# Mutations in a minibinder against Helicobacter pylori beta-lactamase HcpB

Target, HcpB: MVGGGTVKKDLKKAIQYYVKACELNEMFGCLSLVSNSQINKQKLFQYLSKACELNSGNGCRFLGDFYENGKYVKKDLRKAAQYYSKACGLNDQDGCLILGYKQYAGKGVVKNEKQAVKTFEKACRLGSEDACGILNNY

Starting binder: SISDLPPRQQAQERAQYFLNILDAIRRQLLREGKDSDPLFEMMDLLWEFSNEELEEVYEAIERGASGRELIEIVRRIAAQ

The two are predicted to dock like this:
Amino acid sequence: MVGGGTVKKDLKKAIQYYVKACELNEMFGCLSLVSNSQINKQKLFQYLSKACELNSGNGCRFLGDFYENGKYVKKDLRKAAQYYSKACGLNDQDGCLILGYKQYAGKGVVKNEKQAVKTFEKACRLGSEDACGILNNY
Amino acid sequence: SISDLPPRQQAQERAQYFLNILDAIRRQLLREGKDSDPLFEMMDLLWEFSNEELEEVYEAIERGASGRELIEIVRRIAAQ
Repeated sequence: MVGGGTVKKDLKKAIQYYVKACELNEMFGCLSLVSNSQINKQKLFQYLSKACELNSGNGCRFLGDFYENGKYVKKDLRKAAQYYSKACGLNDQDGCLILGYKQYAGKGVVKNEKQAVKTFEKACRLGSEDACGILNNY
Repeated sequence: SISDLPPRQQAQERAQYFLNILDAIRRQLLREGKDSDPLFEMMDLLWEFSNEELEEVYEAIERGASGRELIEIVRRIAAQ
């Protein structure tokens, strides 16, 4: 099988390249490993955790999700909110959107509608259509 | 097409499609006030999708599919 076997080996080498890049603190190396079937799924948390350490908004949002629901880690709503806050501080629009919802509901942080509005304003400025829509109804 | 790319670009593009699909679904869950439990079902299902199946879901995003519709699409493809 010329094409199938060769492509599979080349994909293995590409995955190993990104594993090494992630180990060398290259953020996009860590992100390139998600959803690749040749990677052990249990390592997803490890790669996303590393990405968050390297200031990936995506990585931080997913860590928030893991802590919010107790996937791969013990459920901890306060830690979830901290990771969403880090994503927002990295100017990630979805990080800000999620944080705003948590502040509005008091989920993992003290309920604070005035702070939630400020967080939604930042999300809107960053391009979140959902946040802009929320503000139009507030 | 993802599968037409060189292997490094292929892995990178596949990861990007995966993350974008999950982000769209997360936004719908937020709008509905639901927890992220369906999100992890979606992650597990999408992990097994071919590049072409991921492209199908992503095309639905580009056509304006809602997050609820995306969840239904992912479940339908996974049931095949």

All structures and binding effects were computed, not measured, and may be mistaken.

## D23S + W47R

In the binder's first helix, D23 formed a salt bridge with target R61 but lay near the like-charged target D94. In the second helix, W47 rested against target S35, N36, I39, K41 and L44. With both mutations adopted, the target was predicted to be held more tightly, and this mutant became the running best. S23 hydrogen-bonded to target R61, and R47 to the backbone of target V34, N36 and I39. Either the relief of repulsion or the new backbone bonds may have helped.

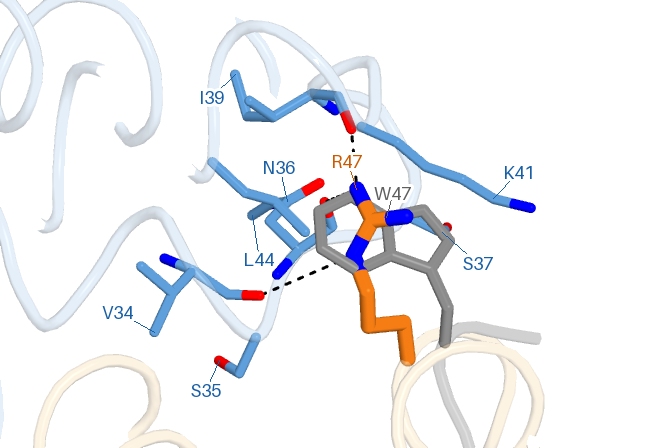
W47R beside target V34, N36 and I39, with the old side chain gray, the new one orange and target residues blue. Throughout, dashed lines are the polar contacts of just the one model drawn; only those that persist from model to model count as bonds in the text.

## F18Q + R31K + R47T

Binder F18 lay against target V34 and S35, R31 paired with target D130, and R47 bonded to the target backbone. Versus the running best, this mutant was predicted to bind far worse. Q18 lost target V34, T47 reached only target S35 and N36, and K31 kept the salt bridge. Lost nonpolar contact and shorter reach were plausible causes.

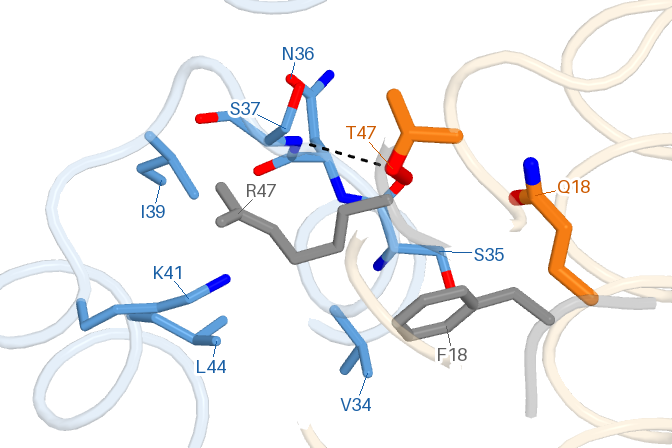
R47T and F18Q near target V34, S35 and N36.

## R8A + L39R

Binder R8 contacted target Y17 and Y18, while L39, in the second helix, leaned on target D65. Set against the running best, the mutant was much the weaker in predicted binding. It could not be placed reliably on the target, so no contacts explained the loss.

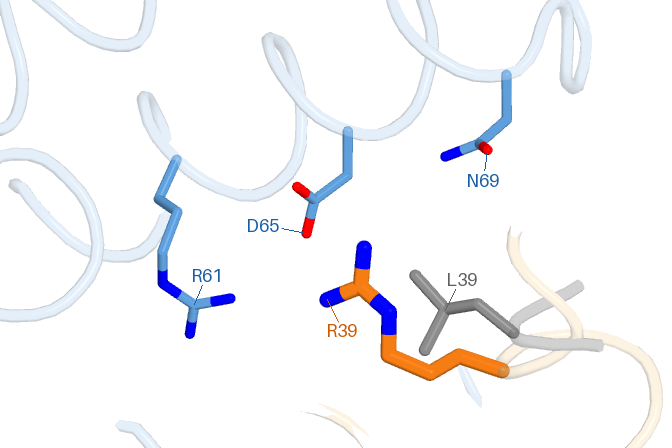
L39R near target R61, D65 and N69.

## F18A + R31K

These mutations removed the binder ring that covered target V34 and S35 and replaced the arginine paired with target D130. The binder ended up with far worse predicted binding. Its position was uncertain, but since K31 had earlier preserved the salt bridge, the missing ring seemed the likelier cause.

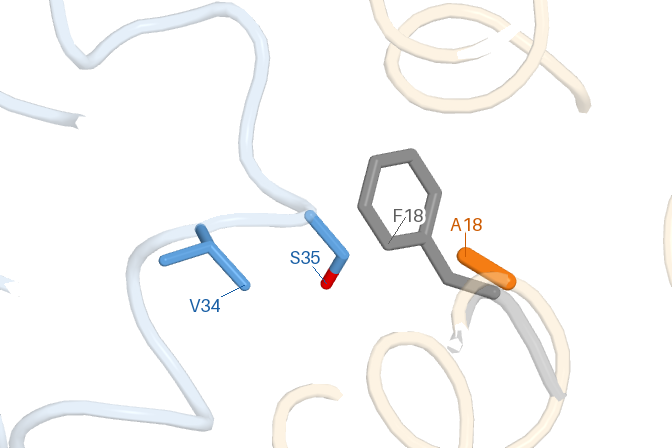
F18A, laid onto the earlier design's pose, beside target V34 and S35.

## R31E + F40M

Binder R31 paired with target D130, and F40 sat among target D65, F66, N69 and K71. Were both mutations adopted, the target would be expected to be held far more weakly. No dependable complex emerged. Glutamate may have repelled target D130, and methionine may have filled the ring's place poorly.

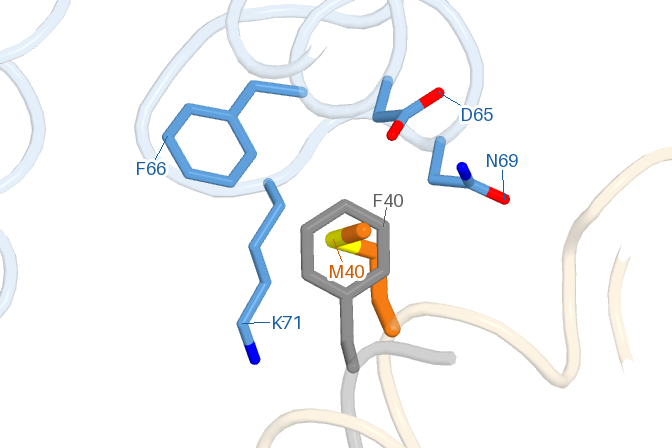
F40M among target D65, F66, N69 and K71.

## R8K + F18E + R27M

Along the binder's first helix, R8 met target Y17 and Y18, F18 covered target V34 and S35, and R27 paired with target D94. Compared with the running best, the mutant was modelled as binding worse. K8 hydrogen-bonded to target Y17 and E18 to target S35, while M27 touched target D94 and I98. These contacts apparently did not repay the lost ring and salt bridge.

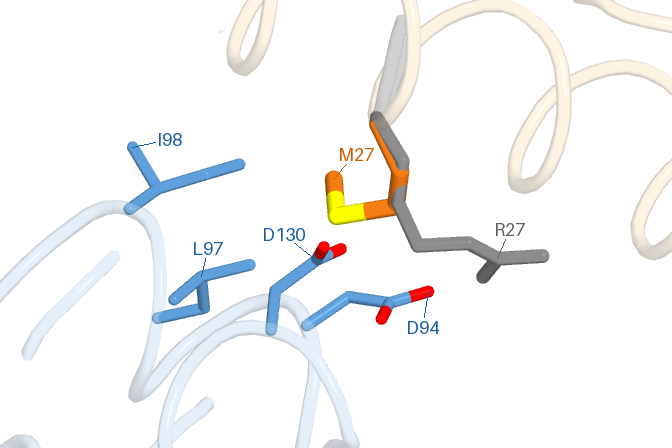
R27M near target D94, L97 and I98.

## R14L + R47P

Both binder arginines hydrogen-bonded to the target backbone, R14 at S35 and R47 at V34, N36 and I39. Between this mutant and the running best, the mutant was the weaker predicted binder. L14 only grazed target S35, and P47 rested on target S35, N36 and S37. Neither side chain could donate a hydrogen bond, and proline may also have strained the second helix.

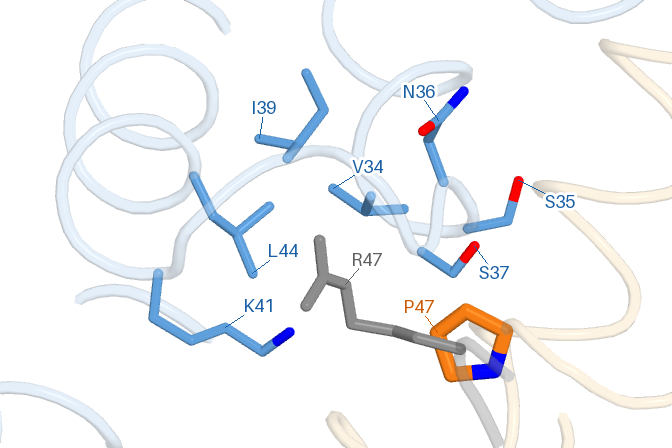
R47P beside target S35, N36 and S37.

## R26K + R47W + I61V

Binder R26 bonded to target D65, E68 and Y84, and R47 to the target backbone, whereas I61, in the third helix, had no lasting target contact. With these mutations, the binder ended up predicted to bind about as well as before, and they were not carried forward. K26 kept the salt bridges but lost target Y84, and W47 spread over target V34, S35, N36, I39, K41 and L44. Broad packing could seemingly replace backbone bonding at position 47, hinting that D23S mattered in the earlier gain.

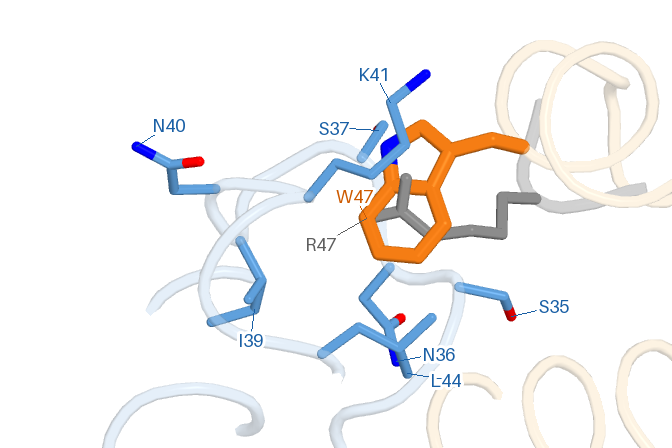
R47W beside target S35, N36, I39, K41 and L44.

## R8E + Q9R + A11V

Early in the binder's first helix, R8 touched target Y17 and Y18, Q9 had no steady partner, and A11 met target Y18. Once these mutations were adopted, the target was expected to be held more tightly, making this the running best. V11 reached target S32 as well as Y18, E8 kept the backbone hydrogen bond to target Y18, and R9 stayed unengaged. Binder P7 and Q10 settled against target L11. Valine may have filled space better, although its effect was not isolated.

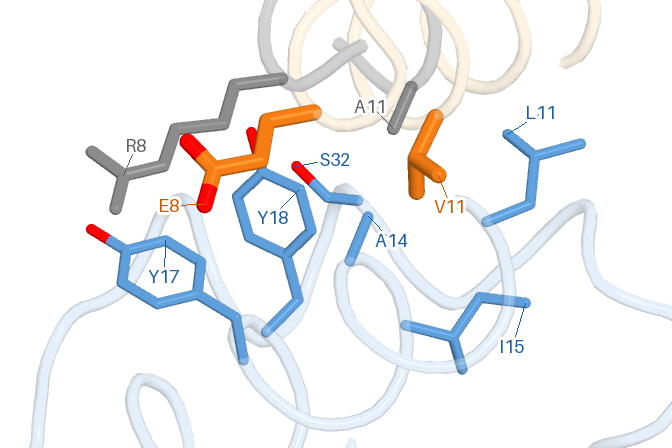
A11V and R8E near target Y17, Y18 and S32.

## L39H + R47S

Binder L39 lay against target D65, and R47 bonded to the backbone of target N36 and I39. Versus the running best, predicted binding was worse. H39 still met target D65, but S47 hardly reached the target, suggesting that serine was too short for this loop.

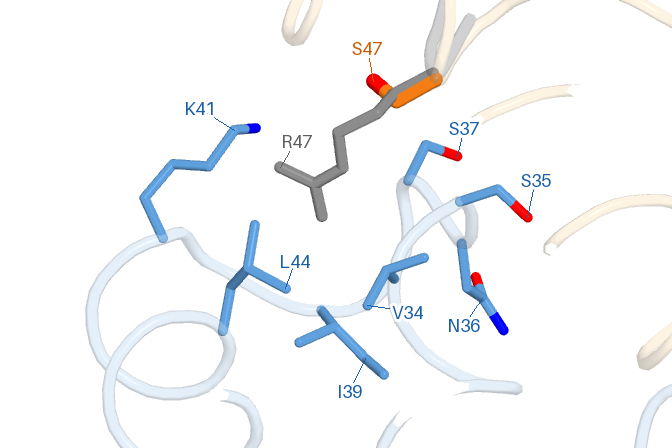
R47S near target S35, N36, S37 and I39.

## L30E + F40D

Binder L30 nestled against target L97, I98 and Y101, and F40 against target D65, F66 and N69. Set beside the running best, the mutant was computed to bind far more weakly. No trustworthy arrangement was found. Both acids probably suited these largely nonpolar contacts poorly, and D40 may have repelled target D65.

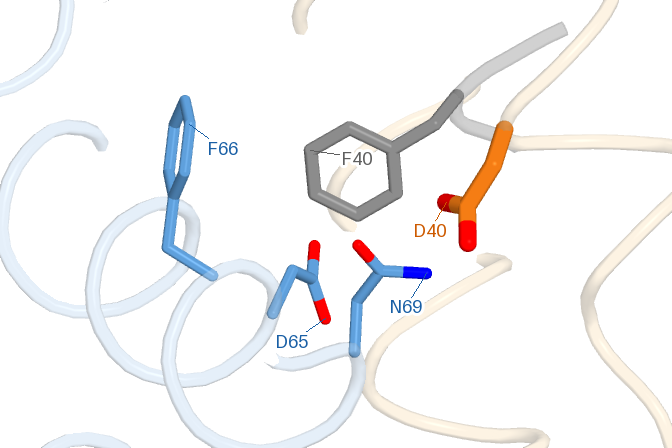
F40D, laid onto the earlier design's pose, near target D65, F66 and N69.

## R14W + L22V

Binder R14 bonded to the backbone of target S35, and L22 touched target F62. As for this pair of mutations, the binder ended up far worse in predicted binding. Its placement was unresolved. Tryptophan may have disrupted the backbone bond, and valine may have fallen short of target F62.

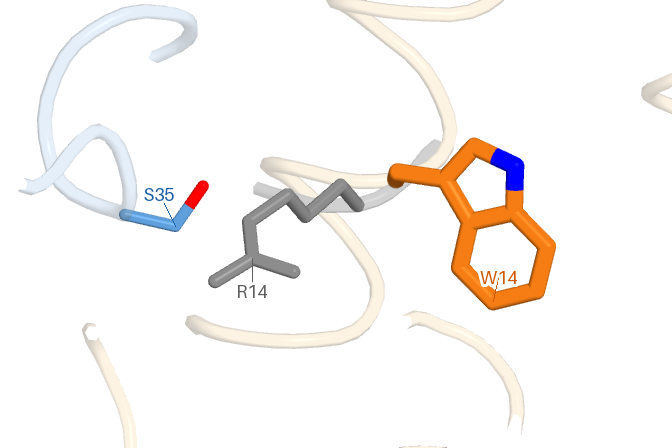
R14W, laid onto the earlier design's pose, beside target S35.

## L19V + R31G

Binder L19 spanned target V34 and F62, and R31 paired with target D130. Had these mutations been adopted, the predicted hold on the target would have weakened. V19 retained only target F62, and G31 merely brushed target Y101. Binder R27 picked up target D130, apparently without offsetting the smaller side chains or glycine's tendency to loosen helices.

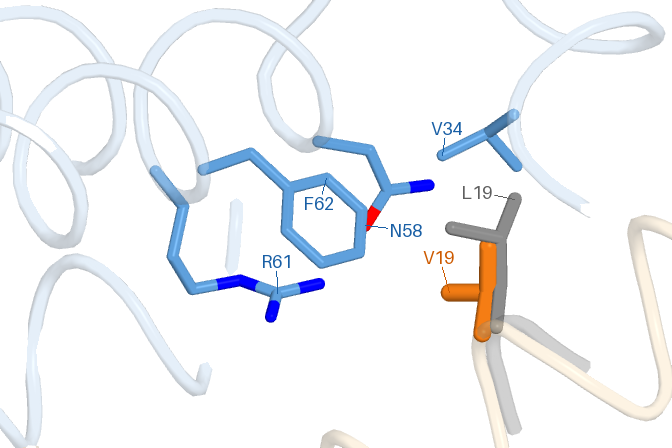
L19V near target V34 and F62.

## R27Y + S36N + D37S

Binder R27 paired with target D94, S36 hydrogen-bonded to target D65 and E68, and D37 to target N69. Relative to the running best, the mutant was predicted to bind far worse. Its contacts could not be assigned with confidence, though disturbing several polar links together was a plausible cause.

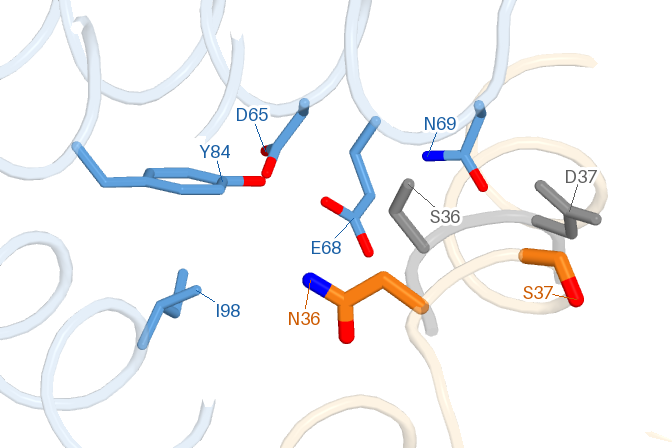
S36N and D37S near target D65, E68 and N69.

## L22W + R26L

Binder L22 touched target F62, while R26 formed salt bridges with target D65 and E68 and a hydrogen bond with target Y84. Of the mutant and the running best, the mutant had the weaker computed binding. W22 kept target F62 and bonded to target D65, but L26 retained only target I98. Removing the positive charge from this acidic patch was the likelier cost.

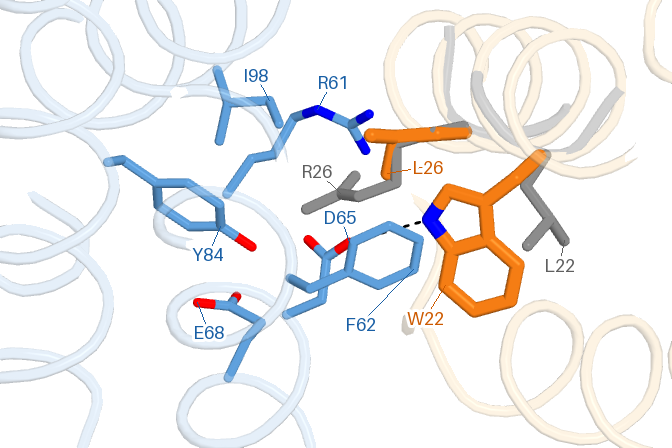
R26L and L22W near target F62, D65, E68 and I98.

## Q12I + A15R + R47E

Binder Q12 skimmed target Y18 and S32, A15 sat against target S32, and R47 bonded to the target loop's backbone. With these mutations, modelled binding ended up far worse. I12 remained peripheral, R15 contacted target L31 and S32, and E47 traded its backbone bonds for a salt bridge with target K41. Binder S23 also lost target R61. The trade may have been unfavorable, or the bulk at position 15 may have shifted the helix.

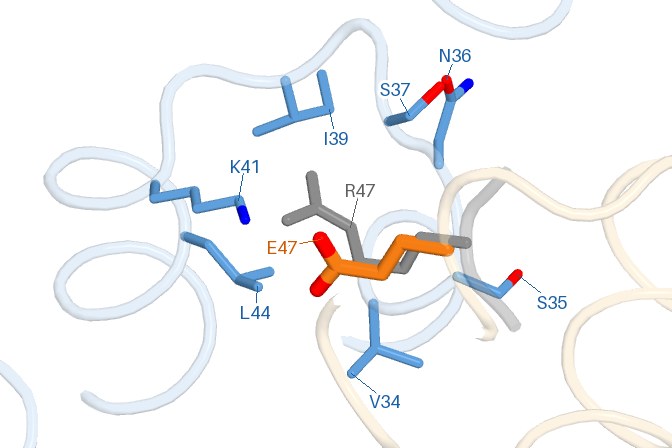
R47E near target N36, S37, I39 and K41.

## Q10M + L22F + L30K

Binder Q10 touched target L11, L22 met target F62, and L30 lay on target L97, I98 and Y101. Were the mutations adopted, the target would be predicted to be held about equally tightly, so the running best stood. M10 made little contact, and F22 kept target F62. K30 still lay along target I98 and Y101 and reached target D65, E68 and Y84, taking the latter two from binder R26. Polar contacts thus seemed mostly redistributed.

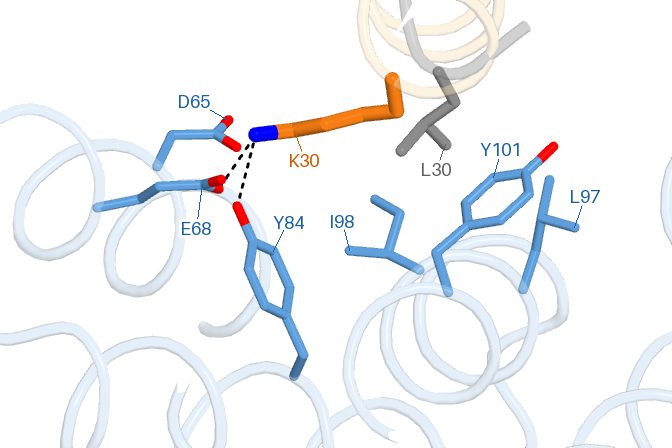
L30K among target D65, E68, Y84, I98 and Y101.

## L22F + R27H

Binder L22 contacted target F62, while R27 paired with target D94 and touched target L97. Versus the running best, computed binding was far worse. F22 scarcely met target F62, H27 replaced the salt bridge with hydrogen bonds to target D94 and D130, and binder P7 and E8 lost contacts. Because L22F had been tolerated in the preceding mutant, R27H was the stronger suspect.

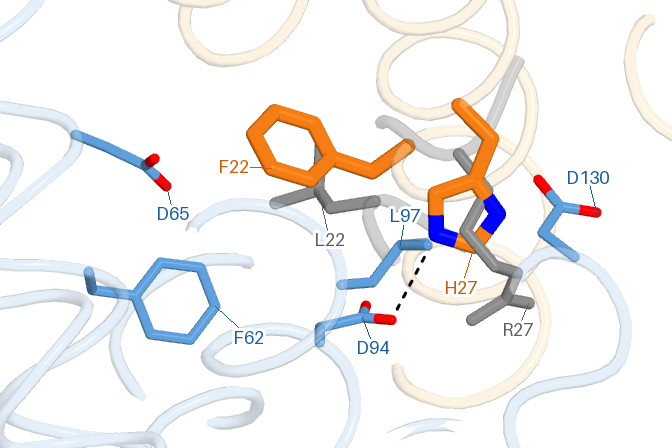
R27H and L22F near target F62, D94 and D130.

## P6S + L19M + S36T

Binder P6, in a loop, had no stable target contact, L19 spanned target V34 and F62, and S36 bonded to target D65 and E68. Set against the running best, the mutant was the tighter predicted binder and replaced it. S6 remained unengaged, M19 kept both partners, and T36 rested on target E68 and hydrogen-bonded to target N69. Flexible methionine or threonine's added methyl may have improved the fit, but the contacts did not clearly explain the gain.

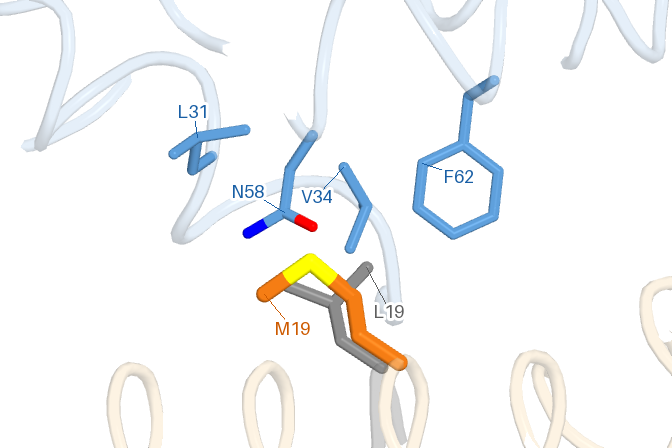
L19M near target V34 and F62.

## The final design: P6S + R8E + Q9R + A11V + L19M + D23S + S36T + W47R

The best design overall, predicted to bind far better than the starting binder, was: SISDLSPERQVQERAQYFMNILSAIRRQLLREGKDTDPLFEMMDLLREFSNEELEEVYEAIERGASGRELIEIVRRIAAQ

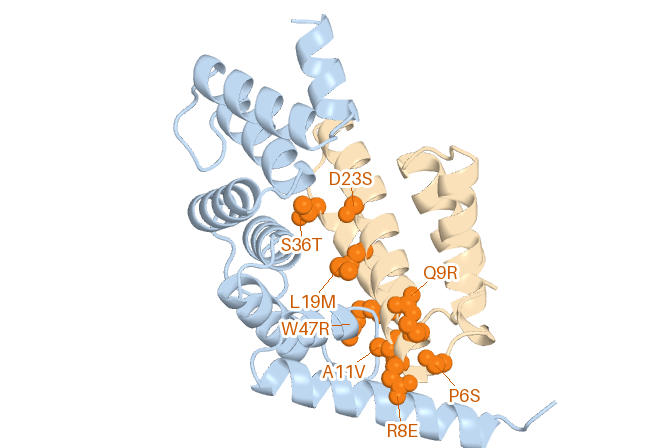
The final complex, with the target pale blue, the binder pale orange and side chains that differ from the start as orange spheres.

Because mutations always came in groups, the preferences of single positions remained inferences. The predictions favored a nonpolar center: phenylalanine at binder position 18 against target V34, leucine or methionine at 19 and leucine at 22 against target F62, and phenylalanine at 40 against target F66. Valine suited binder position 11 beside target Y18, and position 30 accepted leucine or lysine along target I98 and Y101.

Around this center, the predictions favored positive residues at binder positions 26, 27 and 31, facing target D65 and E68, D94, and D130, respectively. Small hydroxyl side chains suited binder positions 23 and 36, and binder D44, never varied, paired with target K41 and K71. The target loop from S35 to I39 was best met by arginine at binder position 14 and arginine or tryptophan at 47.

The predictions argued against removing the rings at binder positions 18 and 40, neutralizing or reversing the charges facing the target's acids, adding bulk at 15, and placing a short or acidic side chain at 47.